# Mutating a nanobody against a FlgN family protein

The target is a FlgN family protein from Desulfonatronospira, possibly a single domain of it: MKDGPACLDIALELGREELTHLQEANLDEAERLSLKRKDVMDRAFAAPPVQEKDEFLEKLDRLQNLQNRITASARELHATLSQELKKIRTENKRFTGYRKASTVTPMFNAKLHKKG

The starting binder is a 126-residue nanobody, numbered sequentially rather than by an antibody scheme: EVQLVESGGGLVQAGDSLRLSCTASGRILIAYDIAWFRQAPGKEREFVSVIRLLEDSTDYADSVRGRFSISADSAKNTVYLQMNSLKPEDTAVYYCAVEALRSGGGVPDPDAYDHWGQGTQVTVSS

The two are predicted to dock like this:
Amino acid sequence: MKDGPACLDIALELGREELTHLQEANLDEAERLSLKRKDVMDRAFAAPPVQEKDEFLEKLDRLQNLQNRITASARELHATLSQELKKIRTENKRFTGYRKASTVTPMFNAKLHKKG
Amino acid sequence: EVQLVESGGGLVQAGDSLRLSCTASGRILIAYDIAWFRQAPGKEREFVSVIRLLEDSTDYADSVRGRFSISADSAKNTVYLQMNSLKPEDTAVYYCAVEALRSGGGVPDPDAYDHWGQGTQVTVSS
């Protein structure tokens, strides 16, 4: 079984991958990575207590900083998607009439994926 | 986006060895359980071997225990199945699979795996 510090290293790798997917709006894989990172973190804390507390605590600090970046990236993406939805609903009301404009279009994800 | 690519299958004689490879992209395998399954013509898909990288543990179906060995190279994001002392009964399409979310121990359930390779044919002649 991987020890606590090794699990924290794996959680850091998962979190970096998660952040990359969020920045590319690959939400399904980002969610799967988030769930796996939680599983790996739970294993790190269930492992026997470490003798070298400084190393373990340093990795936890790095994980907290990474979590803050993930949270910020997710909030920014949510704000971007919310603004795009609002624009589309407004345009639909102007061009198609209120009674016919009720559909969310899948074009939102295409716009976010074409940044590269 | 997640892809698994198997390689290393082929036609061999009874008693020969083969090594299968499963290379992943889009997912780092060290955090997951990775399994080999096989399916012979007219039969159901059956478990062959699993490697649980977080637990540093491996397991095998009784029919292959002692003959097959599963291992991983995390730097290459690759899992291997070394198959020794092959028998005609080992003839099958071999698939690698990676779990979506670890479901715990016990007999590996194919439904716990969310991504599968295309399969590689292993044929063992008498």

## The site

The site is mostly helical, with the target's hydrophobic Ile10, Leu14 and Val40 set among charged residues. The binder's CDR1 loop covers target Ile10, Leu14 and Lys36, while binder Arg27 forms a salt bridge with target Glu29. CDR2 makes backbone hydrogen bonds with target Met1 and Lys2, and in CDR3, Glu99 starts out paired with target Lys36.

All structures and binding effects here are computed, not measured, and may be mistaken.

## Trial 1: L53G

Binder Leu53, in CDR2, only grazes target Lys2. With glycine there, predicted affinity increases, and L53G enters the parent sequence, the running best on which each trial builds.

Gly53 is just as marginal a contact, and binder Ala31 loses its packing against target Lys36. The contacts do not explain the gain, though glycine may let the loop settle more comfortably.

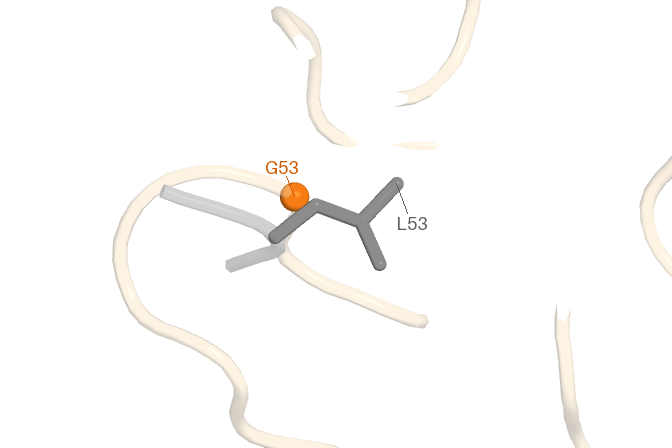
L53G, with no target residue near enough to draw; close-ups show old side chains in gray, new ones in orange and target residues in blue. Dashes in these pictures mark polar contacts in a single prediction; a bond that most other predictions lack is treated as absent in the text.

## Trial 2: G105A

Binder Gly105, in CDR3, makes no lasting contact with the target. Alanine leaves predicted affinity about the same and is not kept.

Ala105 finds no partner either. The backbone of binder Gly26 gains a hydrogen bond to target His21, without evident benefit.

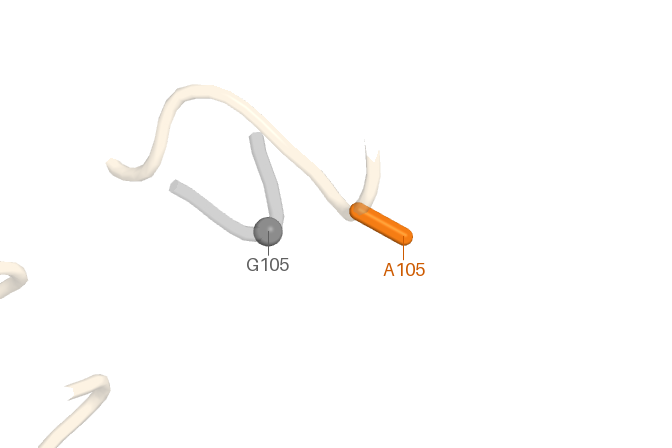
G105A, with no target residue close enough to show.

## Trial 3: S103W

Binder Ser103, in CDR3, hydrogen-bonds to target Asp39. The tryptophan variant is predicted to bind more weakly, so serine stays.

The variant cannot be placed reliably on the target. Perhaps a bulky ring is a poor substitute for a small hydroxyl beside a carboxylate.

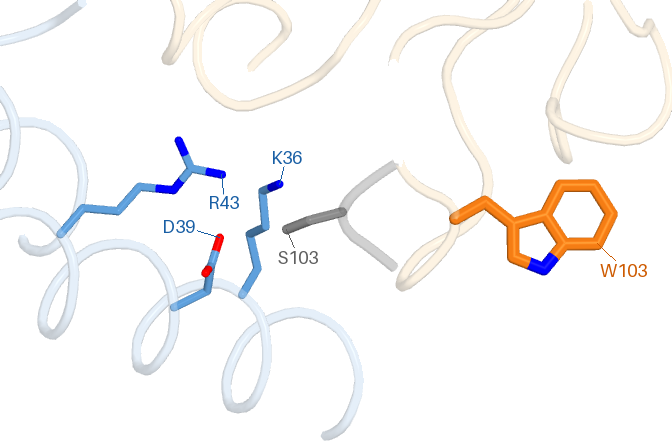
S103W overlaid on the parent's pose, near target Lys36, Asp39 and Arg43.

## Trial 4: I28P+G104D

Binder Ile28, in CDR1, rests against target Glu13 and Glu17, while Gly104 in CDR3 has no regular partner. Predicted affinity is much higher, and both mutations join the parent sequence.

Pro28 touches both glutamates and also target Leu14, while Asp104 makes no stable contact. Binder Gly26 gains the hydrogen bond to target His21, and binder Arg27 settles against target Glu29, although binder Arg102 now approaches the like-charged target Arg43. Proline may stiffen CDR1 in a shape that suits this surface, but neither mutation is tested alone.

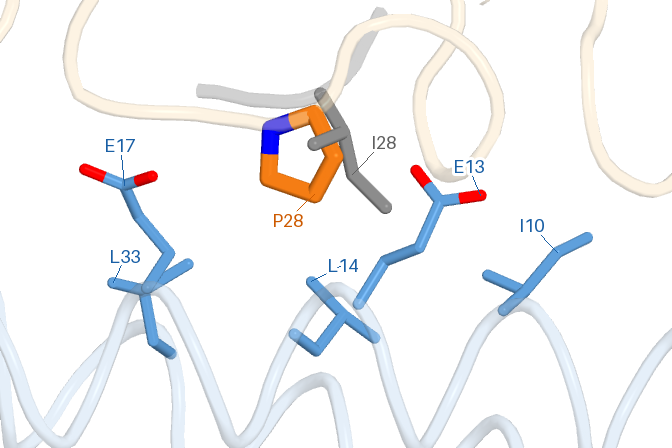
I28P among target Ile10, Glu13, Leu14, Glu17 and Leu33.

## Trial 5: Y32F

Binder Tyr32, in CDR1, lies against target Leu14 and Lys36. Removing its hydroxyl makes little difference to predicted affinity, and the parent sequence stands.

Phe32 keeps both contacts and adds target Leu33, and binder Asp114 forms a salt bridge with target Arg32. However, binder Ala31 loses its hydrogen bond to target Lys36, and binder Arg27 and Asp56 lose packing with target Glu29 and Met1, respectively. These changes may cancel out.

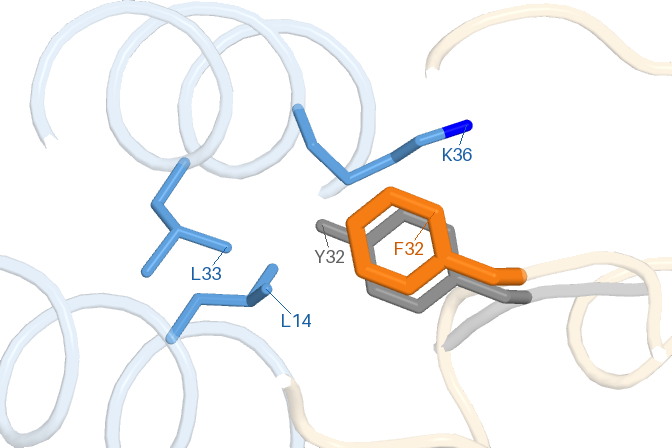
Y32F beside target Leu14, Leu33 and Lys36.

## Trial 6: A31V+E99A

Binder Ala31, in CDR1, touches target Leu14 and hydrogen-bonds through its backbone to target Lys36, which binder Glu99 now only brushes. Predicted affinity decreases sharply, and the pair is dropped.

No dependable complex emerges. Valine may crowd a tight space, or the lost negative charge near the lysine may matter.

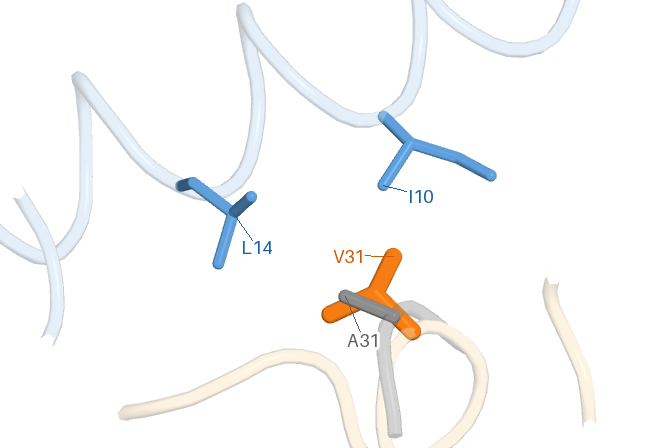
A31V superimposed on the parent's pose, with target Ile10 and Leu14.

## Trial 7: I30W+Y32L

In the binder's CDR1, Ile30 contacts target Lys2 and Ile10, and Tyr32 contacts target Leu14 and Lys36. This variant is predicted to bind far more weakly and is set aside.

Its placement is uncertain. Tryptophan could be too large, leucine could fail to replace a flat aromatic ring, or both.

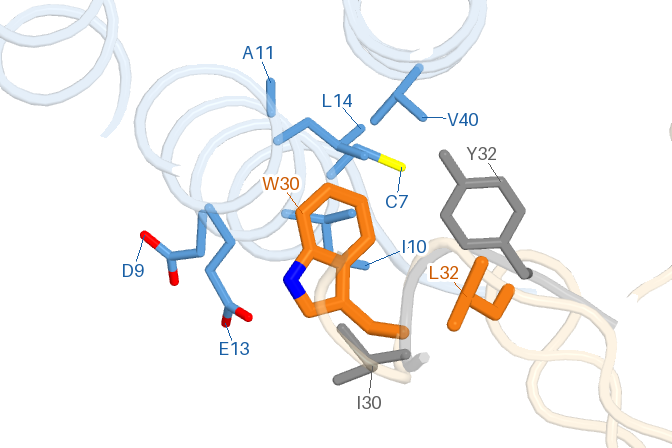
I30W+Y32L laid onto the parent's pose, with target residues including Ile10, Glu13, Leu14 and Val40.

## Trial 8: Y32L+R102P

Leucine again replaces the binder's ring at target Leu14 and Lys36, while proline replaces CDR3's Arg102, near target Arg43. Predicted affinity is much lower, so neither is kept.

The new contacts are unresolved. Any relief of charge repulsion seems outweighed by losing the ring or by constraining CDR3 with proline.

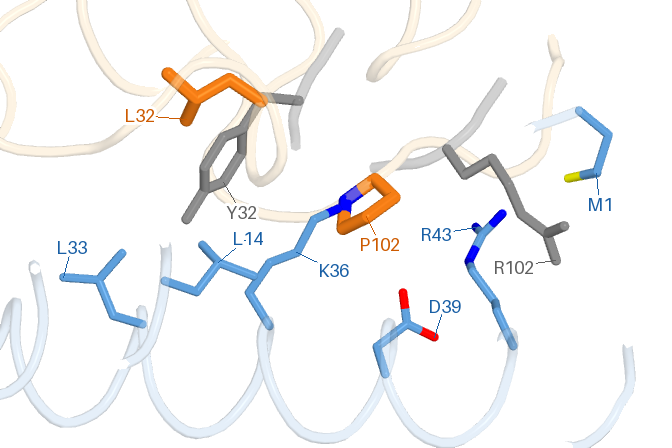
Y32L+R102P on the parent's pose, with target residues including Leu14, Lys36 and Arg43.

## Trial 9: Y32G+V107P

Binder Tyr32 gives up the entire side chain that meets target Leu14 and Lys36, and CDR3's Val107, which has no consistent contact, becomes proline. A large decrease in predicted affinity follows, and both are discarded.

There is no trustworthy arrangement to inspect. Glycine plausibly leaves a gap, though proline could also distort CDR3.

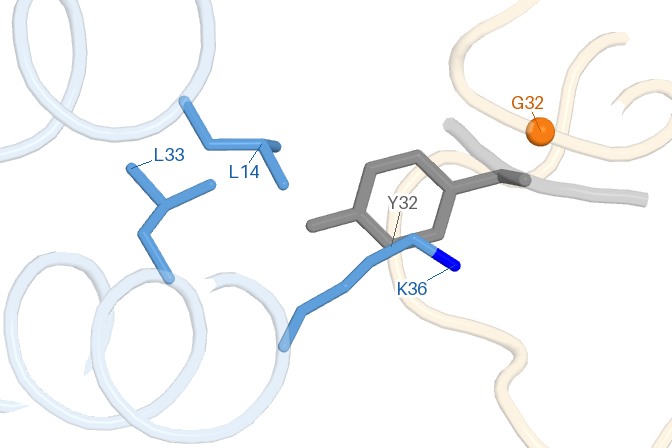
Y32G with target Leu14, Leu33 and Lys36.

## Trial 10: G53R+L54T

In the binder's CDR2, Gly53 skims target Lys2. Its neighbor Leu54 shares a backbone hydrogen bond with that lysine and nestles against target Ile10, Val40 and Arg43. Predicted affinity falls steeply, leaving the parent sequence unchanged.

The binding geometry is unclear. Threonine offers less hydrophobic surface, and arginine adds bulk and positive charge near a lysine; either could hurt.

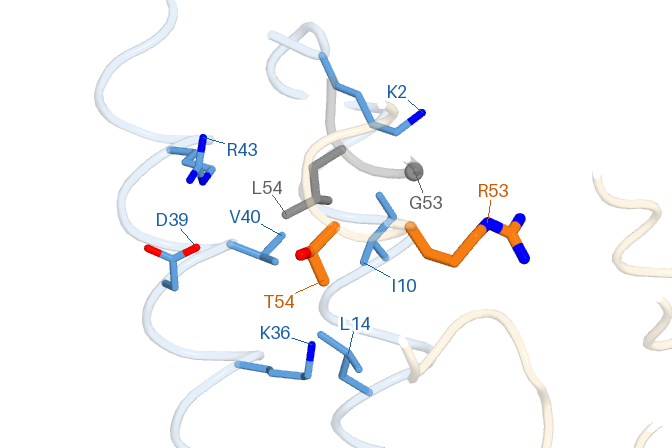
G53R+L54T with target residues including Lys2, Ile10, Val40 and Arg43.

## Trial 11: I30M

Binder Ile30 sits against target Lys2 and Ile10. With methionine, predicted affinity is essentially unchanged, so isoleucine remains.

Met30 keeps target Ile10 and trades Lys2 for Glu13. A medium-sized hydrophobic side chain reaching Ile10 may be enough here.

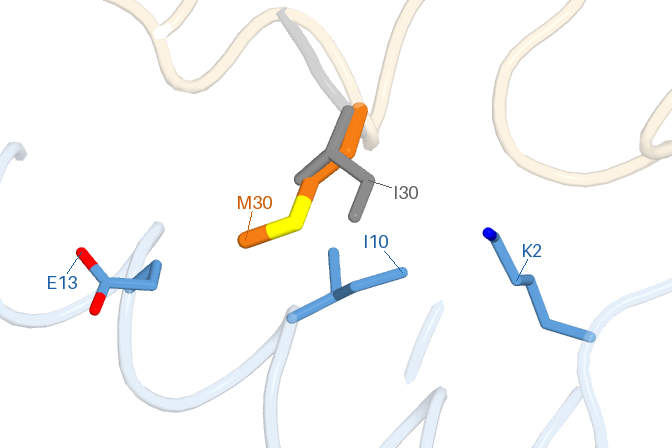
I30M next to target Lys2, Ile10 and Glu13.

## Trial 12: G26E

Binder Gly26, in CDR1, hydrogen-bonds through its backbone to target His21. The glutamate variant is predicted to bind much more weakly and is not carried forward.

Glu26 leans against the histidine, but the hydrogen bond is gone. Binder Arg27 and Pro28 lose packing with target Glu29 and Glu17, respectively, although binder Asp114 gains a salt bridge to target Arg32. The added bulk, or repulsion from Glu17, may displace the loop.

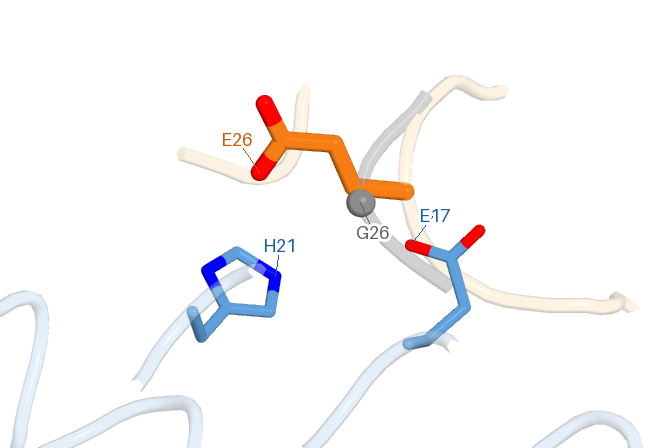
G26E near target Glu17 and His21.

## Trial 13: L54K

Binder Leu54, which contacts target Lys2, Ile10, Val40 and Arg43, now changes alone. Predicted affinity is far lower, and leucine is retained.

No convincing fit is found. Lysine probably suffers from carrying a charge into a hydrophobic patch bordered by positive residues.

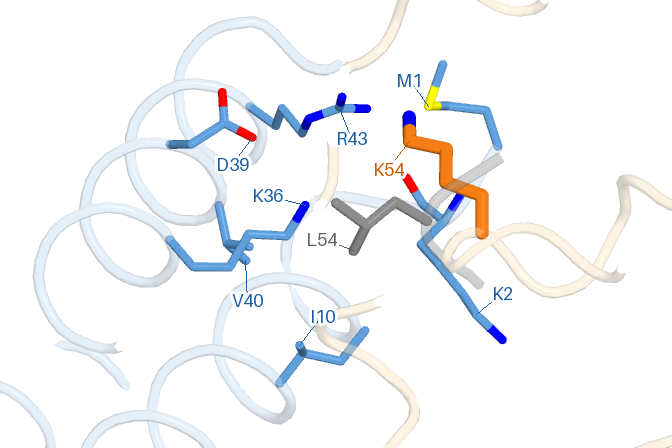
L54K overlaid on the parent's pose, with target residues including Lys2, Ile10, Val40 and Arg43.

## Trial 14: E55T+R102A

Binder Glu55, in CDR2, shares a backbone hydrogen bond with target Met1, and binder Arg102 lies near target Arg43. Together the mutations greatly decrease predicted affinity, and neither is adopted.

The contacts cannot be assigned reliably. Losing an acid near a positive part of the target may be costly, but the two effects cannot be separated.

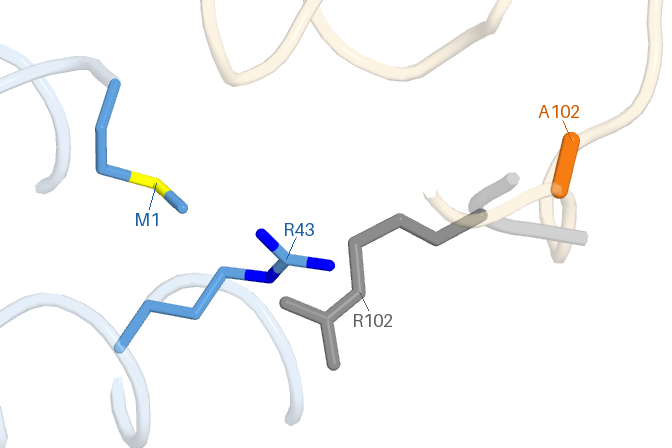
R102A superimposed on the parent's pose, with target Met1 and Arg43.

## Trial 15: A31R

Binder Ala31 touches target Leu14, with its backbone bonded to target Lys36. With arginine, the nanobody is predicted to bind far more weakly, so alanine stays.

Its position on the target is unresolved. Limited room would account for both this result and the earlier one involving valine.

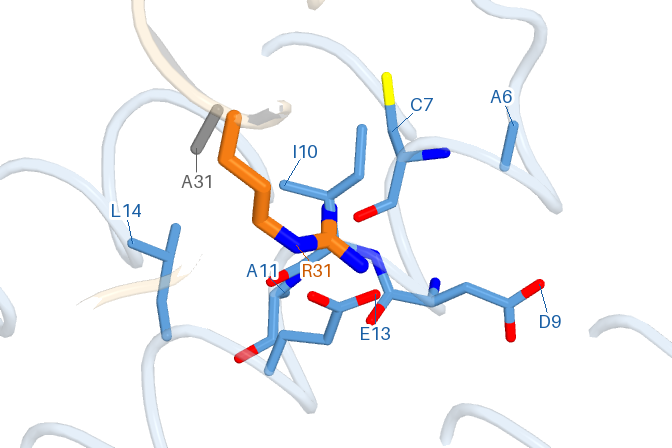
A31R on the parent's pose, with target residues including Ile10, Glu13 and Leu14.

## Trial 16: E55L

Binder Glu55, the backbone partner of target Met1, becomes leucine. Predicted affinity drops substantially, and the mutation is rejected.

No reliable structure results, and a backbone bond alone does not explain a side-chain preference. Glutamate forms a salt bridge with target Arg43 in the starting design, so it may supply an attraction that both leucine and threonine lack.

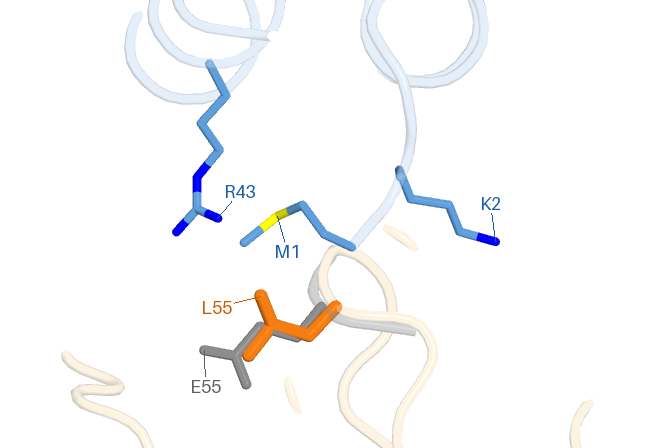
E55L laid onto the parent's pose, beside target Met1, Lys2 and Arg43.

## The final design

The best design carries I28P+L53G+G104D: EVQLVESGGGLVQAGDSLRLSCTASGRPLIAYDIAWFRQAPGKEREFVSVIRGLEDSTDYADSVRGRFSISADSAKNTVYLQMNSLKPEDTAVYYCAVEALRSDGGVPDPDAYDHWGQGTQVTVSS

It is predicted to bind much more tightly than the starting nanobody, with moderate confidence in the modelled interface.

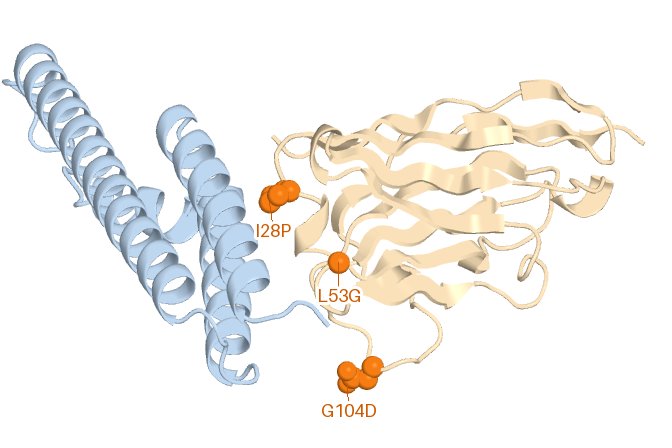
The final complex, with the target in pale blue, the binder in pale orange and side chains that differ from the start as orange spheres.

## What this target wants

The predictions favor an interface carried by CDR1 and CDR2. In CDR1, that means glycine at 26 beside target His21, a medium hydrophobic residue at 30 against target Ile10, and a small residue at 31 and probably an aromatic ring at 32 against target Leu14. Binder Pro28 is favored together with Asp104, though their separate contributions are unknown.

In CDR2, the predictions favor Gly53, Leu54 against target Ile10 and Val40, and Glu55 by the start of the target chain. Binder Arg27 and Asp56 form salt bridges with target Glu29 and Lys2, respectively, but are never varied.

They argue against glutamate at binder position 26, arginine at 31, lysine at 54, leucine at 55 and tryptophan at 103. Even replacing binder Arg102, despite its like-charged neighbor, deserves caution: both paired mutations that remove it have much lower predicted affinity.